Q: The target is an uncharacterized Hyphomicrobiales surface protein with fasciclin (FAS1) repeats: MRNHLKILAAAAVVGLGLQSAPALAAEANLWGAIETRPELSSLAEAIETAGLKETLQGDEPLTLLAPDNVAFEQLPSELEEMLKKPDSKETLAALLRHHIVEAALPTKSFDGETEVETLDGSKLTVTSIGDQLMVGEARIRKADIAASNGLIDVIDKVLVPEGLIVPASGAE

The starting minibinder is: HEERDERERRDEEALERYERRRRRRRKLQLLRLAMALFQDMMQKDPDEDEETIKKFMRLLQMMMKELRREQ

In silico complex, binder last:
Amino acid sequence: MRNHLKILAAAAVVGLGLQSAPALAAEANLWGAIETRPELSSLAEAIETAGLKETLQGDEPLTLLAPDNVAFEQLPSELEEMLKKPDSKETLAALLRHHIVEAALPTKSFDGETEVETLDGSKLTVTSIGDQLMVGEARIRKADIAASNGLIDVIDKVLVPEGLIVPASGAE
Amino acid sequence: HEERDERERRDEEALERYERRRRRRRKLQLLRLAMALFQDMMQKDPDEDEETIKKFMRLLQMMMKELRREQ
Repeated sequence: MRNHLKILAAAAVVGLGLQSAPALAAEANLWGAIETRPELSSLAEAIETAGLKETLQGDEPLTLLAPDNVAFEQLPSELEEMLKKPDSKETLAALLRHHIVEAALPTKSFDGETEVETLDGSKLTVTSIGDQLMVGEARIRKADIAASNGLIDVIDKVLVPEGLIVPASGAE
Repeated sequence: HEERDERERRDEEALERYERRRRRRRKLQLLRLAMALFQDMMQKDPDEDEETIKKFMRLLQMMMKELRREQ
């Protein structure tokens, strides 16, 4: 089945002969691109649970920092199970908005340390050291996967925003 | 050559500092996530069964204990 999807995309790309023109191919939006990648199935499930599918199908250029399934498996199993519950929808949505940058930023646009703003209103530091590129506490495994409305960077850890709600002082 | 070797050494040292900082911060990040999820559970499903609550409380206690040792 993988060959059917690649054959359609390859036919469009080969006809144009361009290596760096993703807008010339019939590209899926960010949601469609996630949906077709089995290594991102945990993220796809989380996005549906959080109700963020439409955000990734919009017209605004975005960069999705996509934890792969291995990144989700590094969470304690209790946390991973809790994130899937309807009770946690708002917390999950806040967590996932921290993985969306409100611009389509190719990785070559980063040098040294750069701050980017995420959809949750906070900032992430992108750090370039040698040929390694890191965002927050995650390393980028695969960069600049093209979609019609942006880019996907596959990362090795689930990012946790600083502003996630924490219980008030020891009253409990 | 010597210039390339020196740059590679600097990059390796910077990556080691990044990894040490990364490990320290990660435990606190996971504790914050766990606390937020626990609060969601207690606020939105007060009928959650006792064994699930106990299991999660043990996780929180272990995470806090590990964080205290490293301070």

Where do they meet?

A: The binder's long first helix runs from target Ile129 and Met134, past charged Glu137, Arg139 and Lys157, to a hydrophobic patch around Leu79, Met82 and Val160. Its second helix sits beside target Glu78. These structures, like every gain, loss and neutral effect, are computed rather than measured.

Q: The first candidate has leucine in place of Tyr18, which touches target Met134 and Gly136, and tryptophan in place of Gln29, which touches Val160. Is tighter binding predicted?

A: No, weaker. Both new residues make contact, but hydrogen bonds to the target's Gly136 and Glu137 backbone disappear, possibly explaining the loss.

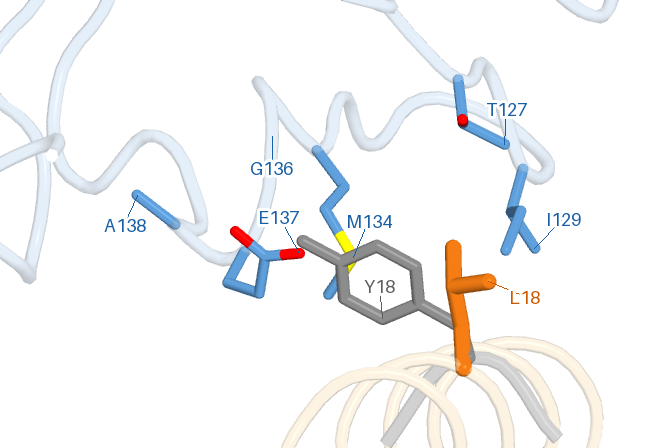
Leucine (orange) in place of Tyr18 (gray), near target Met134 and Gly136 (blue). Throughout, dashed lines are the polar contacts of just the one model drawn; the discussion ignores those that don't recur across predictions.

Q: Is arginine in place of Asp11, against target Ile129, with asparagine in place of Leu30, grazing Leu75, Pro76 and Leu79, an upgrade or a downgrade?

A: A large predicted downgrade. Binder positions 11 and 14 lose target Ile129, and polar Asn30 may suit its hydrophobic surroundings poorly.

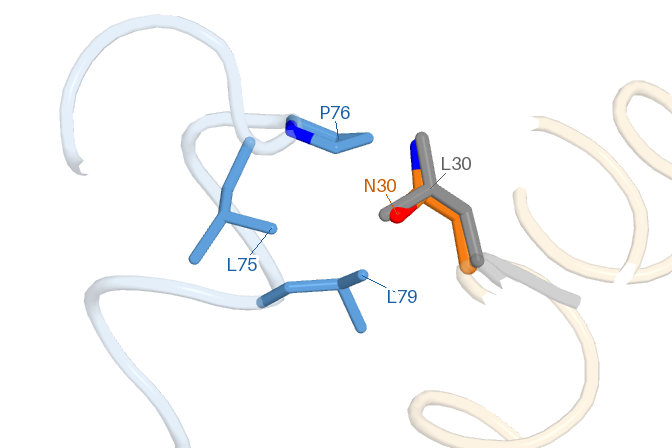
Asparagine in place of Leu30, near target Leu75, Pro76 and Leu79.

Q: Could tryptophan in place of Arg26 and histidine in place of Asp40 weaken binding? The originals hydrogen-bond to target Val158 and Thr91, respectively.

A: Unlikely; predicted binding stays similar. Trp26 keeps the backbone bond and adds packing, perhaps offsetting the bond His40 loses.

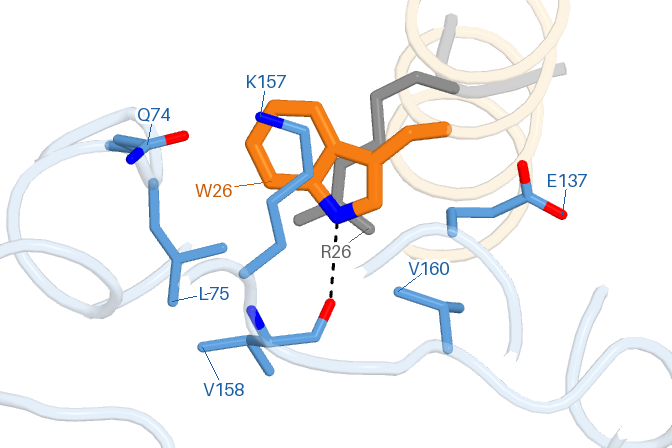
Tryptophan in place of Arg26, near target Lys157 and Val158.

Q: Take proline in place of Glu6, without steady contact, glycine in place of Gln29, on target Val160, and asparagine in place of Asp40, bonded to Thr91. Is modelled binding tighter?

A: No, essentially unchanged. Pro6 stays clear and Gly29 loses packing, while Asn40 bonds to target Asp87's backbone, possibly compensating.

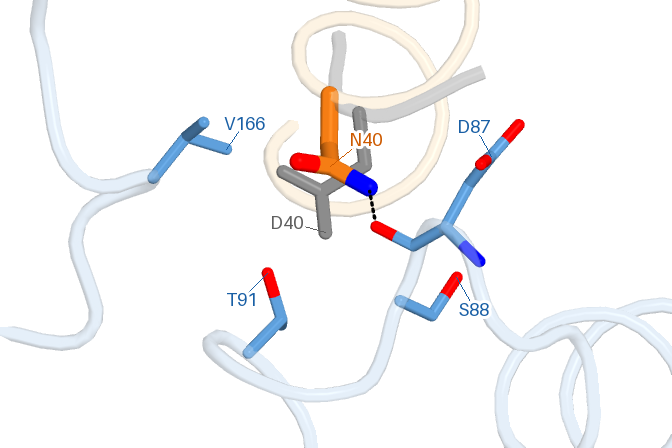
Asparagine in place of Asp40, near target Asp87 and Thr91.

Q: Binder Arg25 pairs with target Glu137, Met41 touches Met82, and Leu59 touches Pro76, Glu78 and Leu79. Are glutamate, isoleucine and valine in their respective places an upgrade or a downgrade?

A: A large predicted downgrade. Ile41 keeps its contact, but Glu25 and Val59 lose theirs, plausibly through charge repulsion and shorter reach.

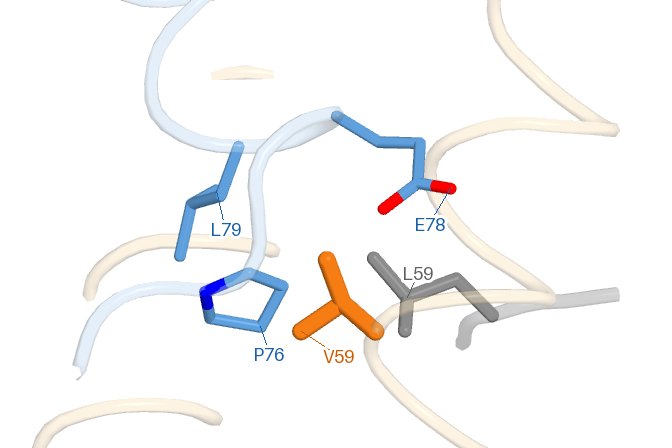
Valine in place of Leu59, near target Pro76, Glu78 and Leu79.

Q: Could tryptophan in place of Tyr18, leucine in place of Gln29 and arginine in place of Met62 weaken binding? The first two touch target Met134 and Val160; Met62 has no steady partner.

A: Unlikely; they are predicted to strengthen it, making this the best design so far. Trp18 spans target Met134, Glu137 and Arg139, Leu29 meets Glu137, Val160 and Glu162, and Arg62 pairs with Glu78. Broader packing and the salt bridge may both help.

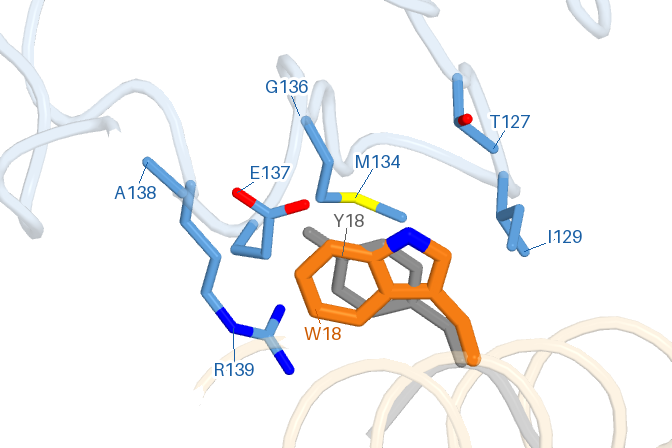
Tryptophan in place of Tyr18, near target Met134, Glu137 and Arg139.

Q: Building on that, take phenylalanine in place of Met35, off the interface, aspartate in place of Ala36, on target Ile165, and glutamate in place of Arg62, paired with Glu78. Is tighter binding expected?

A: No, weaker. Phe35 makes no steady contact, Asp36 brings charge beside target Leu164, and Glu62 loses the salt bridge. Either acid could be responsible.

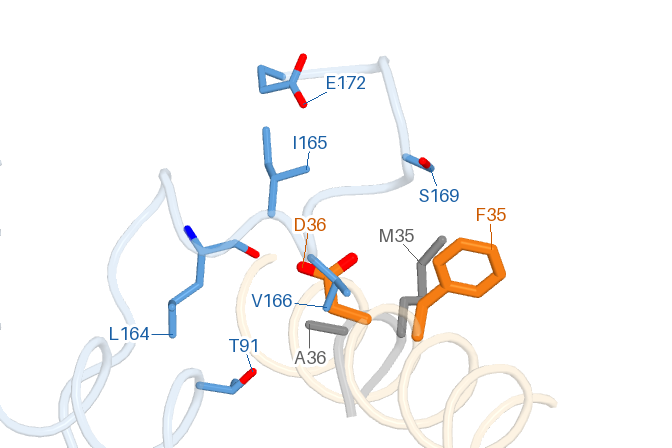
Aspartate in place of Ala36 and phenylalanine in place of Met35, near target Leu164 and Ile165.

Q: Binder Ala14 touches target Ile129, Arg25 pairs with Glu137 and Glu162, and Arg32 touches Glu162 and Val166. Is proline in place of Ala14, with glutamine in place of both arginines, an upgrade or a downgrade?

A: Neither; a predicted sideways move. Pro14 makes little contact, but Gln25 hydrogen-bonds to target Glu162 and Gln32 meets Ile165, perhaps balancing the losses.

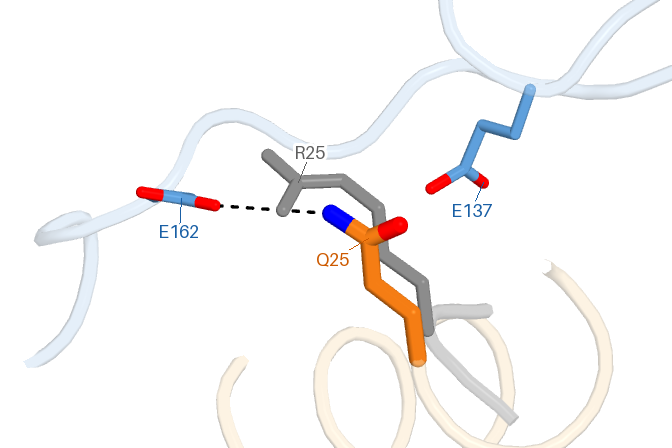
Glutamine in place of Arg25, near target Glu137 and Glu162.

Q: Could phenylalanine in place of Trp18, on target Met134, Glu137 and Arg139, with arginine in place of unengaged Met35, weaken binding?

A: Unlikely; it is expected to stay similar. Neither newcomer makes steady contact, but gains elsewhere, including binder Phe38 against target Met82, may compensate.

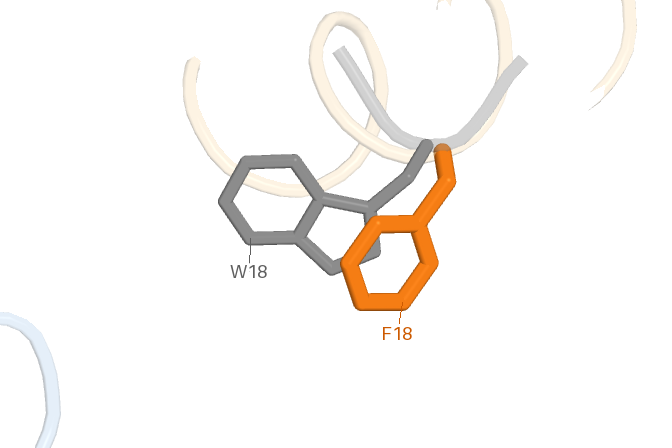
Phenylalanine in place of Trp18, with the old binder overlaid on the new pose.

Q: What about threonine in place of Ala36, on target Ile165, and tyrosine in place of Phe56, on Glu78, Leu79 and Met82? Is predicted binding tighter?

A: Yes, and both substitutions carry forward. Thr36 rests against target Thr91, while Tyr56 reaches Lys85 and hydrogen-bonds to Glu81. Small polar additions may suit this rim of the hydrophobic patch.

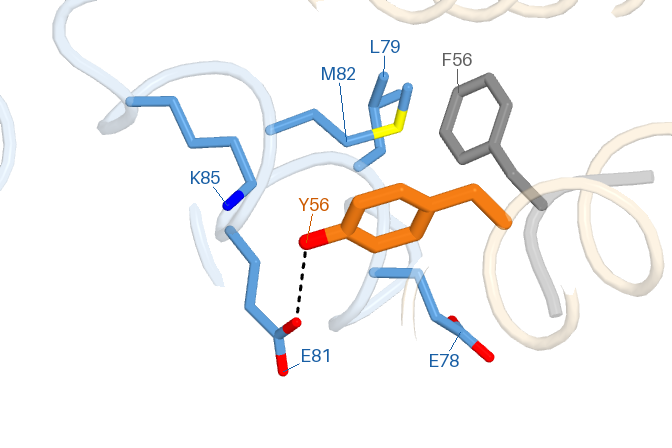
Tyrosine in place of Phe56, near target Glu81, Met82 and Lys85.

Q: Binder Thr36 touches target Thr91, Phe38 touches Met82, and Arg62 pairs with Glu78. Is leucine in place of Thr36, with tyrosine in place of the other two, an upgrade or a downgrade?

A: A predicted downgrade. Leu36 shifts to target Leu164, Tyr38 only brushes Met82, and Tyr62 loses the salt bridge, a likely contributor.

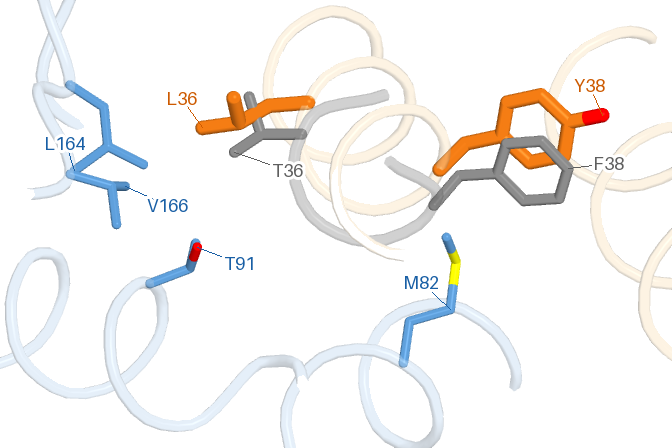
Leucine in place of Thr36 and tyrosine in place of Phe38, near target Met82, Thr91 and Leu164.

Q: Binder Arg26 pairs with target Glu137 and bonds to Val158, Leu30 touches Val160, and Asp45 lies near Asp87. Could threonine, tyrosine and serine in their respective places weaken binding?

A: Unlikely; predicted binding strengthens, giving a new best design so far. Thr26 touches target Lys157, while Tyr30 lies against Leu75 and Val160 and takes over the Val158 backbone bond. Ser45 hydrogen-bonds to target Asp87. Fuller packing and less repulsion may both contribute.

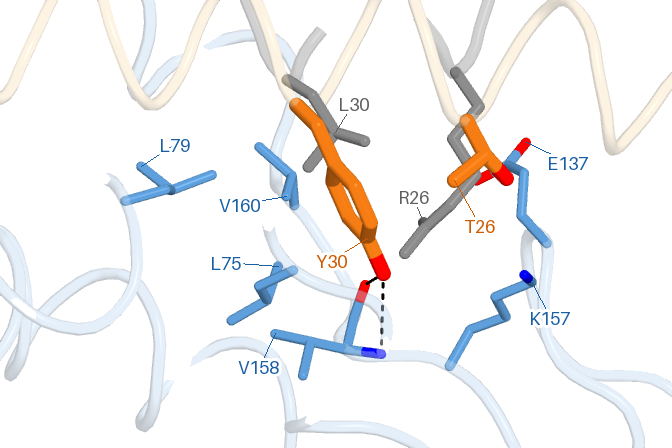
Tyrosine in place of Leu30 and threonine in place of Arg26, near target Leu75, Lys157 and Val158.

Q: Take lysine in place of Leu28, grazing target Glu172, and histidine in place of Thr36, now only skimming Thr91 and nearby residues. Is modelled binding tighter?

A: No, essentially unchanged. Lys28 has no steady partner. His36 gains a hydrogen bond to target Thr91 as binder Asp40 loses its own, possibly an even trade.

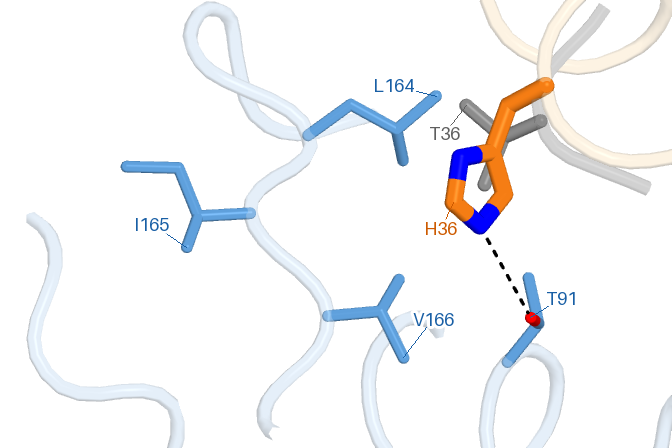
Histidine in place of Thr36, near target Thr91 and Val166.

Q: Is phenylalanine in place of Arg22, bonded to target Glu137 and Asp156, with isoleucine in place of Leu33, among Leu79, Leu83, Leu95 and Val160, an upgrade or a downgrade?

A: A predicted downgrade. Phe22 touches target Glu137 but loses the polar bonds, and Ile33 trades Leu83 and Leu95 for Leu164. Either change could matter.

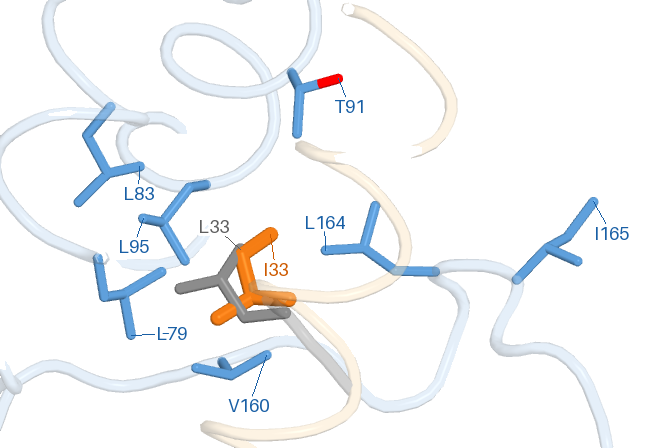
Isoleucine in place of Leu33, near target Leu79, Leu83 and Leu95.

Q: Binder Arg22 pairs with target Asp156, Tyr30 bonds to Val158, and Met41 grazes Asp87. Could tryptophan, isoleucine and arginine in their respective places weaken binding?

A: Yes, that is the prediction. Trp22 rests on target Gly136 and Glu137, and Ile30 keeps only Leu75. Their lost bonds probably outweigh Arg41's new salt bridge with target Asp87.

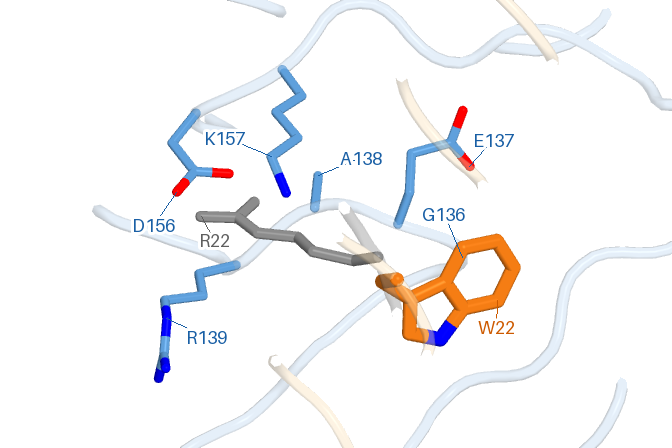
Tryptophan in place of Arg22, near target Gly136, Glu137 and Asp156.

Q: Binder Trp18 covers target Met134 and Glu137 through Arg139, Tyr30 touches Leu75, Val158 and Val160, and Met41 grazes Asp87. With leucine in place of both aromatics and glutamine in place of Met41, is tighter binding expected?

A: No, far weaker. Leu18 loses steady contact, Leu30 keeps only target Leu75, and Gln41 adds little. Losing contact at binder position 18 is tolerated with phenylalanine, so Tyr30's loss may matter more, though nothing isolates it.

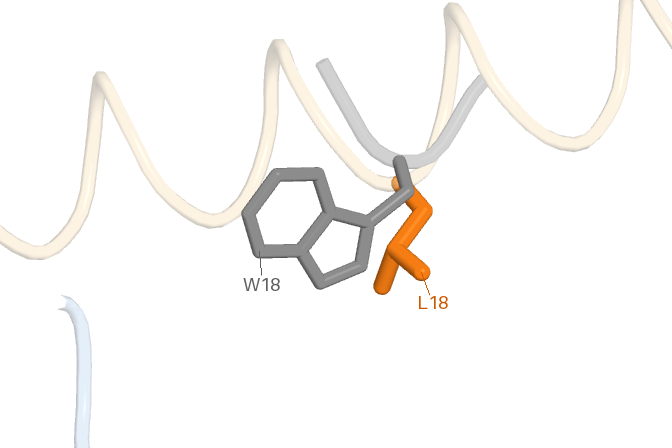
Leucine in place of Trp18, with the old binder overlaid on the new pose.

Q: Which design is best overall?

A: The one combining Trp18, Thr26, Leu29, Tyr30, Thr36, Ser45, Tyr56 and Arg62, predicted to bind far better than the start, with a confidently modelled interface: HEERDERERRDEEALERWERRRRRRTKLLYLRLAMTLFQDMMQKSPDEDEETIKKYMRLLQRMMKELRREQ

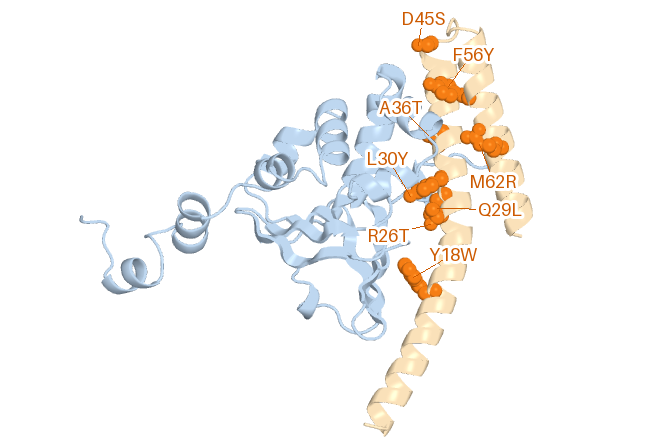
The final complex, with the target pale blue, the binder pale orange and substituted side chains as orange spheres.

Q: What does this target want from a binder?

A: Substitutions come in groups, so individual roles are inferred. The predictions favor hydrophobic packing by binder Leu15 near target Ile129, and by Leu33, Leu37 and Leu59 across the patch around Leu79. They favor large aromatics at binder positions 18, 30 and 56, especially a tyrosine at 30 that both packs and bonds to the target backbone.

Around these, they favor binder arginines at 22 and 62, facing target Asp156 and Glu78, arginine or glutamine at 25, and a neutral hydrogen-bonding residue at 45. They disfavor candidates with acids at binder positions 25, 36 or 62, aromatics at 22, beta-branched residues at 33 or 59, or aliphatic replacements for Tyr30.